# Mutating a nanobody against Immunity protein 53

On Immunity protein 53 from Actinomycetes, this nanobody covers a patch of loops, helix and strand where greasy side chains lie among polar and charged ones. All structures and outcomes here are computed, and none has been checked by experiment.

The target sequence: MPDMPKAVIQPTRFDVSCLPLDDINALGFTVTVEYRGRDKWAVLNSRWCLSSTGEWDWESIPSEREDDWLATHRFDLETAKRLAMEAAPKMTCNGWTVADALASIQRRAEEAEDRG

The starting nanobody: QVQLVESGGGLVQAGGSLRLSCAASGFTFSDYIMAWFRRAPGKEREFVAAIPWDNGRTYYADSVKGRFTISRDHAKNTVSLQMNSLRPEDTAVYYCAAVNNTNILLNNPDHWDYWGQGTRVTVSA

Here is the predicted structure of the unmutated complex.
């Protein structure tokens, strides 16, 4: 049999959320874990990047990121997943908690059924 | 100065298609969430679709889901709305909007910083 190269599944992004990802309010409540090369991952909410001290910092364009900054904003995969799982339930969006957003989803679903 | 200029509006028969375009200038396009809103006569602005940074999800109002597609082109600094299976109730002025803040509710017009002047779409029966 020919010796064919083997493909490997290589995930580069995980979305972590307490909300359904397709909900119109999901953007502010979704934390992503994104591959950044050399086995390092970032923990993000859109353009906000989580630091090793637990603070959210605005992620600038790549040419402006210094090595010192990268060292505090990049993690191994298991650490990044843990941080994202811890952050997602605590996200707020313009004063709304996750609970507020979930309640809004339920109310919109009930309104749609009432029209039917 | 920030400018959003919509184009592609017009008159179309029900069941037809139109493609709207919004040309953006005066800001770093890749830093912004882009959206389409519409306003029918006598009504408030209503959310249609949004597309965050180019590796993000797209979002749609339930009334247009499956019929409309939002896309963006970084080379041209444009956002587009492909509108298929048009219905008379899609008749409205369509507005392009932009914001660089993720702490927003997408369907709230007050959370968007920049707006175009709009392009009119009329769908005849």
């Amino acid at each position: 049999m020919p010796d064919m190269p083997k493909a490997v599944i290589q995930p580069t992004r995980f979305d972590v959320s307490c909300l359904p990802l397709d909900d119109i309010n999901a953007l502010g409540f979704t934390v992503t874990v994104e591959y950044r090369g050399r086995d390092k991952w970032a923990v993000l909410n859109s353009r906000w990047c989580l630091s090793s001290t637990g603070e959210w910092d605005w992620e600038s364009i790549p040419s402006e990121r210094e090595d010192d900054w990268l060292a505090t904003h990049r993690f191994d995969l298991e650490t990044a997943k843990r941080l994202a799982m811890e952050a997602a339930p605590k996200m707020t969006c313009n004063g709304w908690t996750v609970a507020d957003a979930l309640a809004s989803i339920q109310r919109r679903a009930e309104e749609a059924e009432d029209r039917g | 100065q920030v400018q959003l200029v919509e184009s592609g509006g017009g008159l179309v028969q029900a069941g037809g298609s139109l493609r709207l375009s919004c040309a953006a200038s005066g800001f770093t396009f890749s830093d912004y969430i882009m959206a389409w809103f519409r306003r029918a006569p006598g009504k408030e602005r209503e959310f249609v679709a949004a597309i965050p940074w180019d590796n993000g999800r797209t979002y749609y109002a339930d009334s247009v889901k499956g019929r409309f597609t939002i896309s963006r082109d970084h080379a041209k600094n444009t956002v587009s709305l492909q509108m298929n299976s048009l219905r008379p109730e899609d008749t409205a002025v369509y507005y392009c909007a932009a914001v660089n803040n993720t702490n927003i509710l997408l369907n709230n017009p007050d959370h968007w910083d920049y707006w175009g002047q709009g392009t009119r779409v009329t769908v005849s029966a």

Residues are numbered sequentially along each chain, without an antibody numbering scheme. Every mutation is in the binder, and each mutant is compared with the parent, the best design so far.

1. Does changing arginine 57 to asparagine and asparagine 103 to glutamine leave predicted binding intact? Arg57 in CDR2 pairs with target Asp15 and touches Leu21, while Asn103 in CDR3 meets target Cys93 and Asn94. Yes, computed binding is essentially untouched, and the parent stays. Both replacements only graze the target, so the original contacts seem dispensable here.

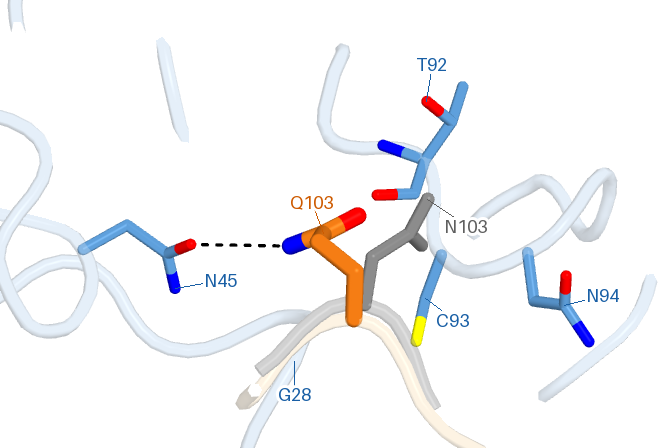
Asparagine 103 (gray) to glutamine (orange), with target Gly28, Asn45, Thr92, Cys93 and Asn94 in blue. Here and below, any dashes link polar atoms that lie close in one sampled model; a bond that most other predictions lack is treated as absent in the text.

2. Which is predicted to bind more strongly, the asparagine 107 to aspartate mutant or the parent, whose CDR3 asparagine rests on target Ile24? Neither; the predictions look equivalent, and the parent stays. Asp107 keeps that contact, hydrogen-bonds to target Asn25 and forms a salt bridge with Arg108, which may only repay the cost of taking a charge out of water.

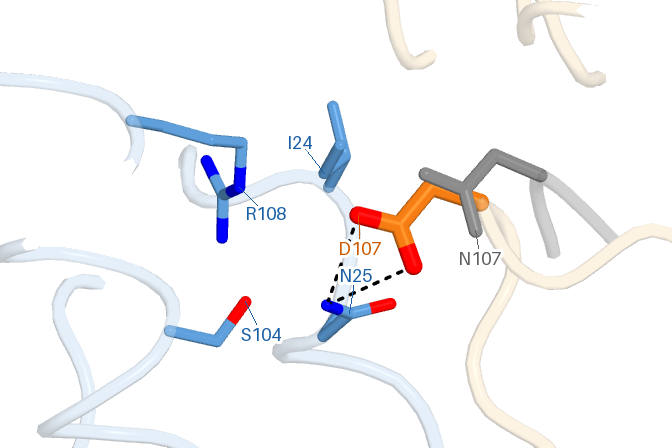
Asparagine 107 to aspartate, with target Ile24, Asn25, Ser104 and Arg108.

3. Does changing proline 52, which touches target Leu27 from CDR2, to glutamate raise modelled binding? It doesn't; predicted binding is flat, so the proline remains. Glu52 still lies against Leu27, and small gains and losses elsewhere appear to cancel.

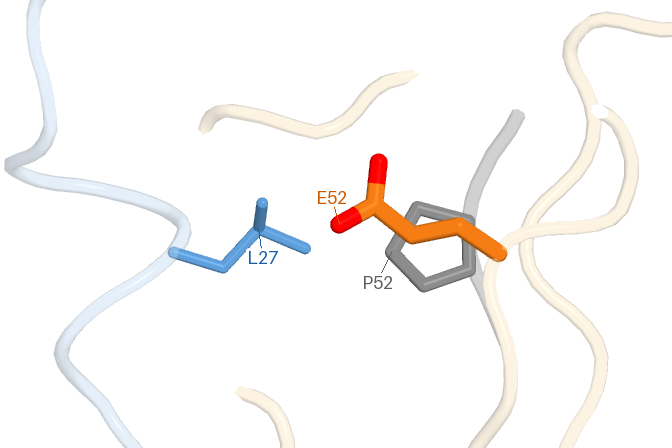
Proline 52 to glutamate, beside target Leu27.

4. Would the tyrosine 59 to lysine mutant be predicted to bind less well than the parent, where this CDR2 ring leans on target Leu27? No, it is expected to bind about as well, and it is set aside. Lys59 instead hydrogen-bonds to the backbone of target Leu21, apparently an even trade.

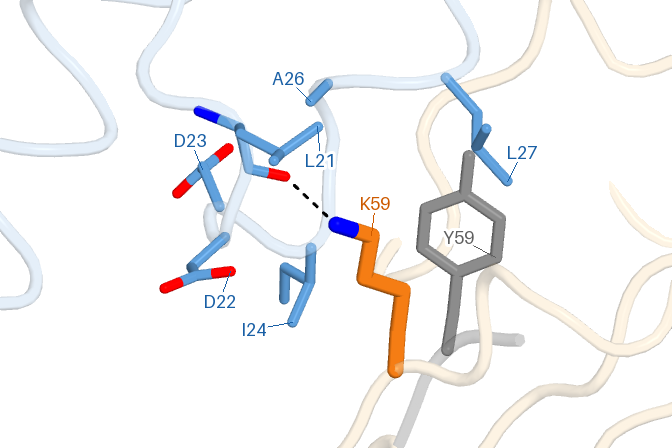
Tyrosine 59 to lysine, with target residues including Leu21, Asp22, Ile24 and Leu27.

5. True or false: changing leucine 105, which sits against target Asn25 and Trp96 from CDR3, to asparagine would beat the parent? False, it is predicted to underperform, and the leucine stays. No reliable bound structure emerges, but a polar amide is plausibly a poor substitute for leucine beside a tryptophan ring.

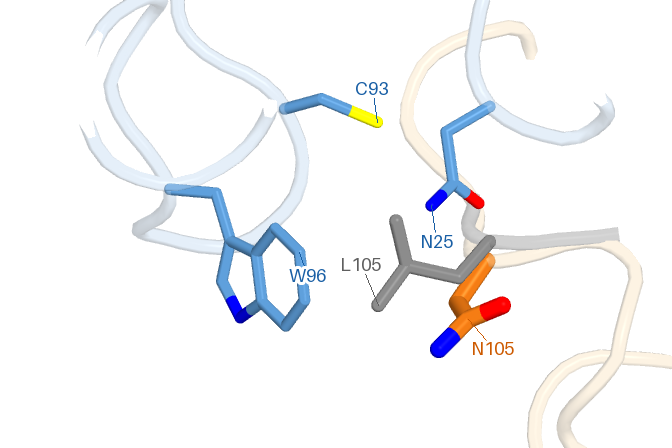
Leucine 105 to asparagine, laid onto the parent's pose, with target Asn25, Cys93 and Trp96.

6. Does modelled binding survive changing tyrosine 59 to histidine and asparagine 103 to leucine? The tyrosine touches target Leu27, and the asparagine touches target Cys93 and hydrogen-bonds to Asn94's backbone. No, the pair impairs predicted binding and is dropped. The mutant's placement is uncertain. Leucine's side chain cannot make that hydrogen bond, but either mutation could be responsible.

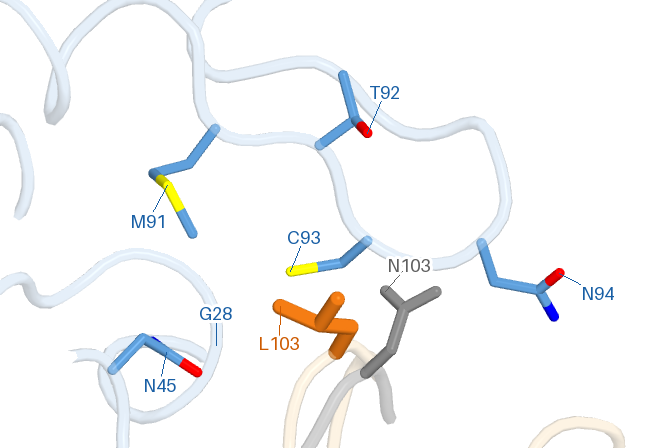
Asparagine 103 to leucine, with target Gly28, Asn45 and Met91 through Asn94.

7. Which ranks higher, the parent or a mutant with proline 52 to valine and leucine 105 to glycine? The proline contacts target Leu27, and the leucine target Asn25 and Trp96. The parent is predicted to bind more strongly and stays. The mutant finds no convincing position. Losing the leucine is a reasonable suspect, though this pair cannot separate the effects.

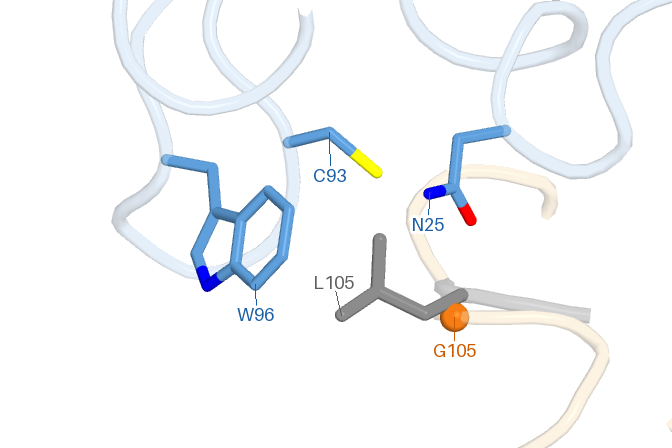
Leucine 105 to glycine, laid onto the parent's pose, with target Asn25, Cys93 and Trp96.

8. Does changing phenylalanine 29 to aspartate and histidine 111 to glycine raise computed binding? The CDR1 phenylalanine has no steady target contact, while the CDR3 histidine touches and hydrogen-bonds to target Asn94. It does, by prediction, and this mutant becomes the parent. Asp29 forms a salt bridge with target Arg47, Gly111 makes no lasting contact, and binder Asn101 gains a hydrogen bond to target Ser46. The charge pairing may help, but neither mutation is tested alone.

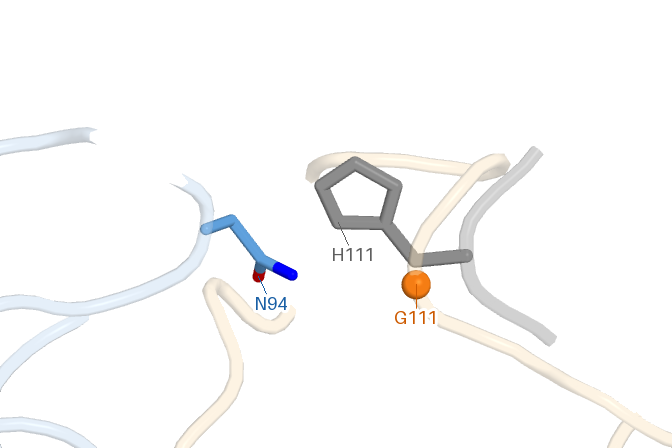
Histidine 111 to glycine, beside target Asn94.

9. Would the asparagine 107 to aspartate mutant be expected to bind less well than this new parent, whose asparagine still rests on target Ile24? No, it is predicted to bind better, and it is carried forward. Asp107 only brushes target Ile24 and Asn25, but binder Tyr59 now reaches Ile24, binder Asn103 meets target Asn45, and binder Leu106's backbone bonds to Asn25. Some of these gains also accompany the tie in mutant 2, so the contacts don't fully explain why the background matters.

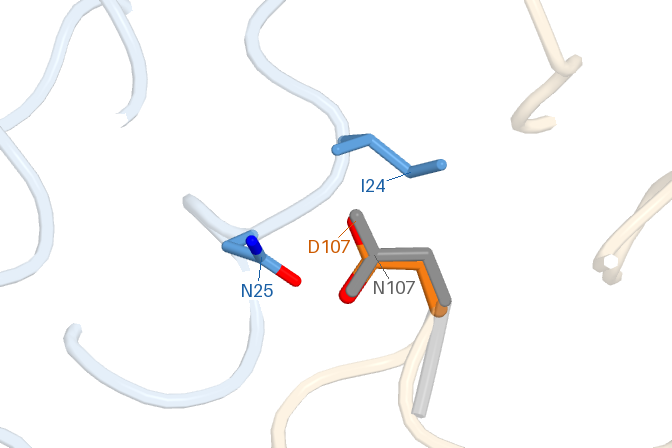
Asparagine 107 to aspartate, with target Ile24 and Asn25.

10. True or false: changing asparagine 101, which hydrogen-bonds to target Ser46 from CDR3, to aspartate would outperform the parent? True, it is predicted to, and it becomes the parent. Asp101 keeps that bond, adds one to target Trp48 and nestles against Trp48 and Trp58. A carboxylate is a good acceptor for tryptophan's ring NH, which probably contributes.

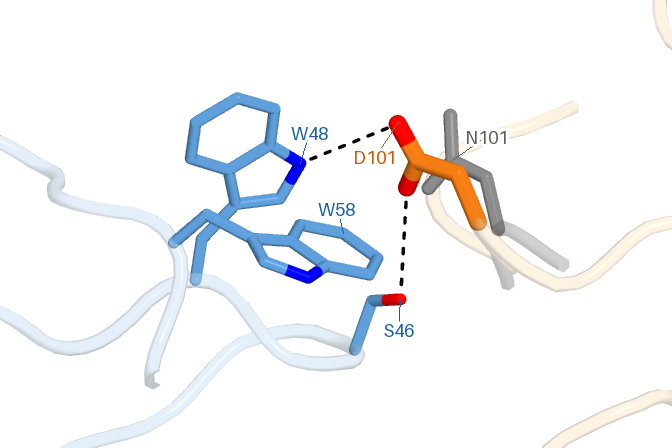
Asparagine 101 to aspartate, with target Ser46, Trp48 and Trp58.

11. Does leucine 105 to glycine, on its own, leave modelled binding intact? The leucine now sits among target Asn25, Phe29, Cys93, Asn94 and Trp96, with its backbone bonded to Asn94. No, predicted binding is severely impaired, and the parent stays. There is no dependable model of the complex, but glycine would presumably leave this partly aromatic pocket empty and loosen the loop.

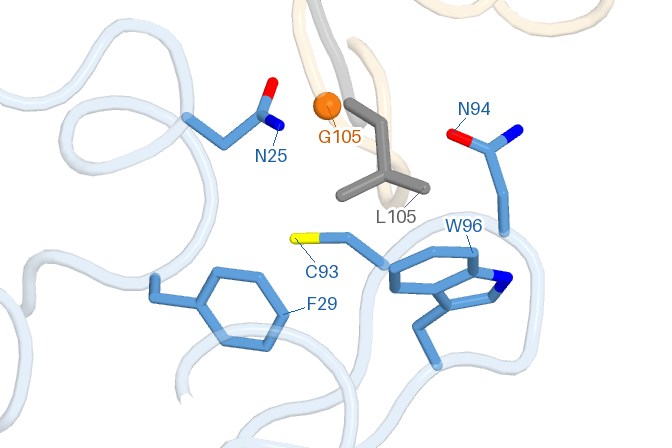
Leucine 105 to glycine, laid onto the parent's pose, with target Asn25, Phe29, Cys93, Asn94 and Trp96.

12. Would changing leucine 105 to serine, in that same pocket, be expected to give a weaker binder than the parent? Yes, far weaker by prediction, so the leucine is kept. The bound position is again unclear. Serine, glycine and asparagine all lack leucine's hydrophobic bulk, which is likely what the site needs.

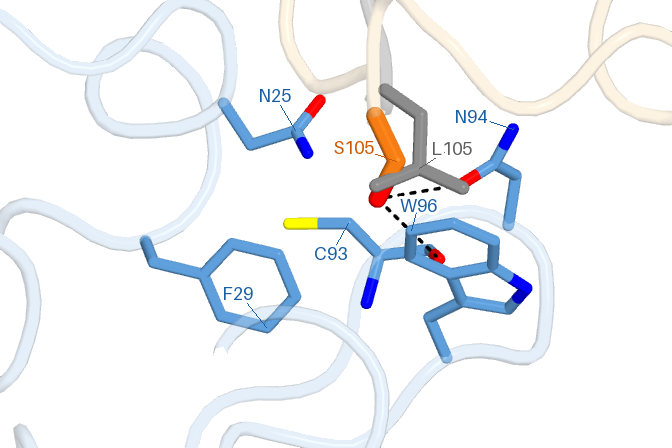
Leucine 105 to serine, with target Asn25, Phe29, Cys93, Asn94 and Trp96.

13. Which is expected to bind more strongly, the threonine 102 to glutamate mutant or the parent? This CDR3 threonine touches target Leu27, and its backbone bonds to target Ser46. The parent is predicted to be stronger and stays. Glu102 keeps both interactions and also presses on Ser46, so the contacts don't explain the loss. Placing another negative charge next to binder Asp101 may be costly.

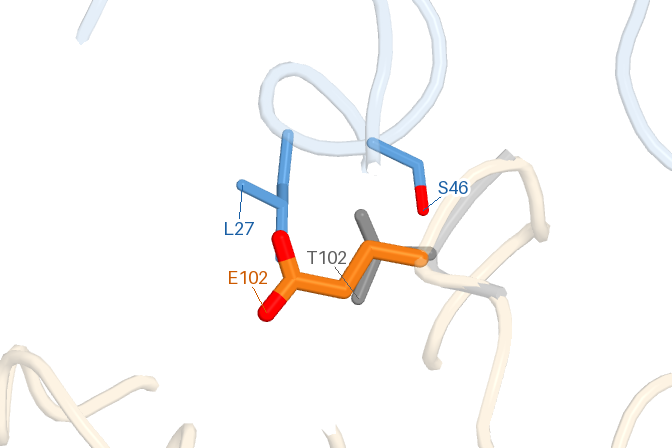
Threonine 102 to glutamate, with target Leu27 and Ser46.

14. Does leucine 106 to asparagine raise computed binding? This CDR3 leucine lies against target Ile24, with its backbone bonded to Asn25. It doesn't; predicted binding falls sharply, and the mutation is dropped. The mutant cannot be placed with confidence, but an amide probably covers the greasy isoleucine poorly.

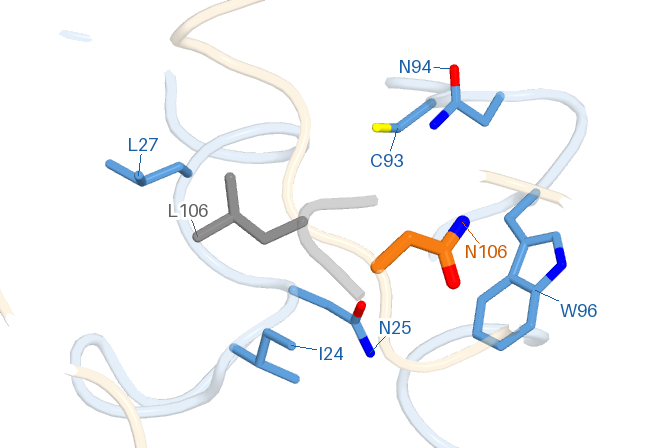
Leucine 106 to asparagine, with target residues including Ile24, Asn25 and Leu27.

15. True or false: asparagine 100 to valine plus isoleucine 104 to tryptophan would beat the parent? In CDR3, Asn100 touches target Trp58, while Ile104 only skims target Gly28, Cys93 and Asn94. False, the mutant is predicted to do far worse and is discarded. Val100's backbone bonds to target Ser46 and Trp104 meets Asn94, but binder Asp101 loses its packing against target Trp48. Either mutation might distort the loop.

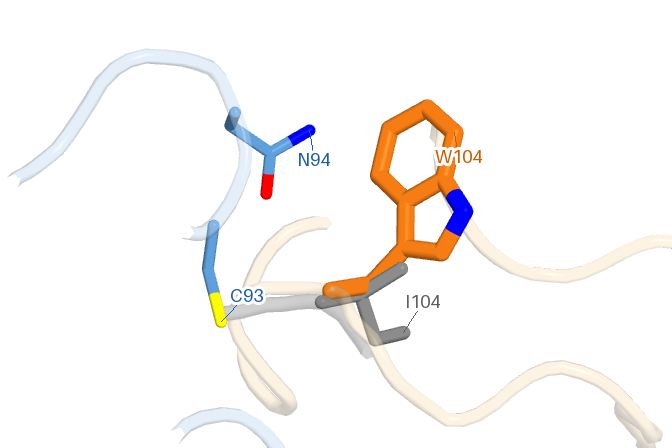
Isoleucine 104 to tryptophan, with target Cys93 and Asn94.

16. Does modelled binding hold up with threonine 102 to glutamate and asparagine 103 to glycine? Thr102 contacts target Leu27 and Ser46, and Asn103 now hydrogen-bonds to target Asn45 and the backbones of Gly28 and Thr92. No, predicted binding suffers greatly, and the parent stays. No trustworthy bound structure results. The glutamate alone does less harm, suggesting that the glycine adds damage, perhaps by removing those hydrogen bonds.

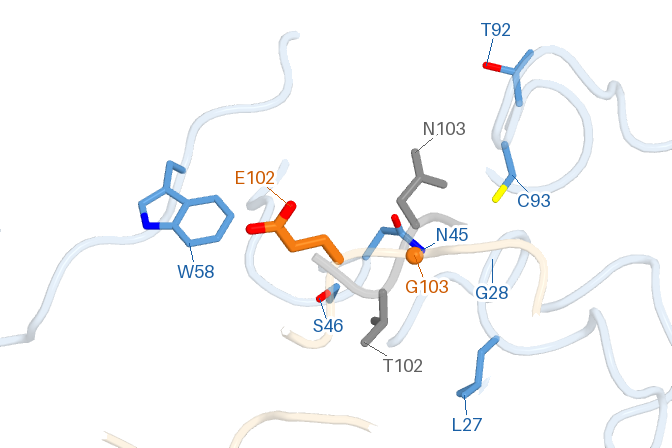
Threonine 102 to glutamate and asparagine 103 to glycine, with target residues including Leu27, Gly28, Asn45, Ser46 and Thr92.

17. Which has the stronger predicted binding, the asparagine 100 to tyrosine mutant or the parent, whose asparagine rests on target Trp58? The mutant appears stronger in the prediction and becomes the parent. Tyr100 only grazes target Ser46 and Arg47, while binder Thr102 gains another hydrogen bond to Ser46. The benefit may be indirect, through the shape of the loop.

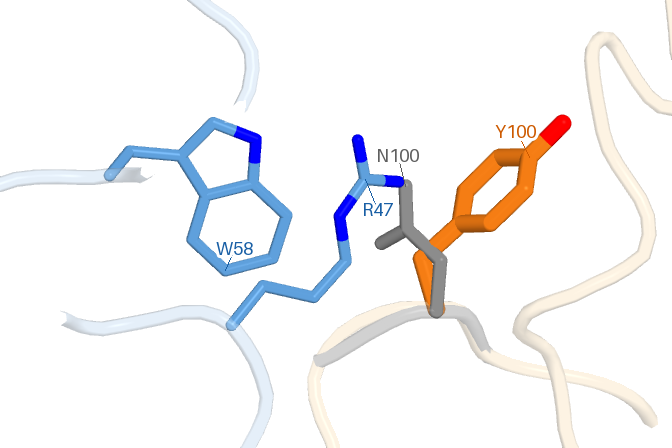
Asparagine 100 to tyrosine, with target Arg47 and Trp58.

Mutant 17 is the best design overall, with a confidently modelled interface and far better predicted binding than the start. It carries phenylalanine 29 to aspartate, asparagine 100 to tyrosine, asparagine 101 to aspartate, asparagine 107 to aspartate and histidine 111 to glycine.

Its sequence: QVQLVESGGGLVQAGGSLRLSCAASGFTDSDYIMAWFRRAPGKEREFVAAIPWDNGRTYYADSVKGRFTISRDHAKNTVSLQMNSLRPEDTAVYYCAAVYDTNILLDNPDGWDYWGQGTRVTVSA

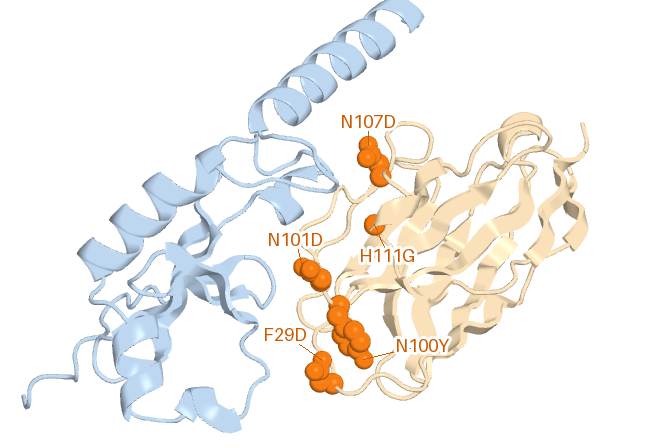
The final complex, with the target pale blue, the binder pale orange and side chains that differ from the start as orange spheres.

Against this target, the predictions favor an interface carried by CDR3, with hydrophobic side chains at binder positions 105 and 106. One leucine fills the pocket by target Phe29 and Trp96, and the other covers target Ile24 alongside binder Phe47 and Tyr59.

Around that core they favor short polar side chains: Asp101 for target Ser46 and Trp48, Thr102 for target Ser46, Asn103 for target Asn45 and nearby backbone, and Asp107 for target Asn25. Tyrosine is preferred to asparagine at binder position 100 despite little direct contact. In CDR1, Asp29 and Asp31 pair with target Arg47, though Asp29's benefit is seen only together with Gly111.

The CDR2 positions 52, 57 and 59 look more tolerant, at least in the starting design. The predictions argue against small or polar replacements for the two leucines, glutamate at 102 (especially with glycine at 103), valine 100 combined with tryptophan 104, and histidine 59 combined with leucine 103.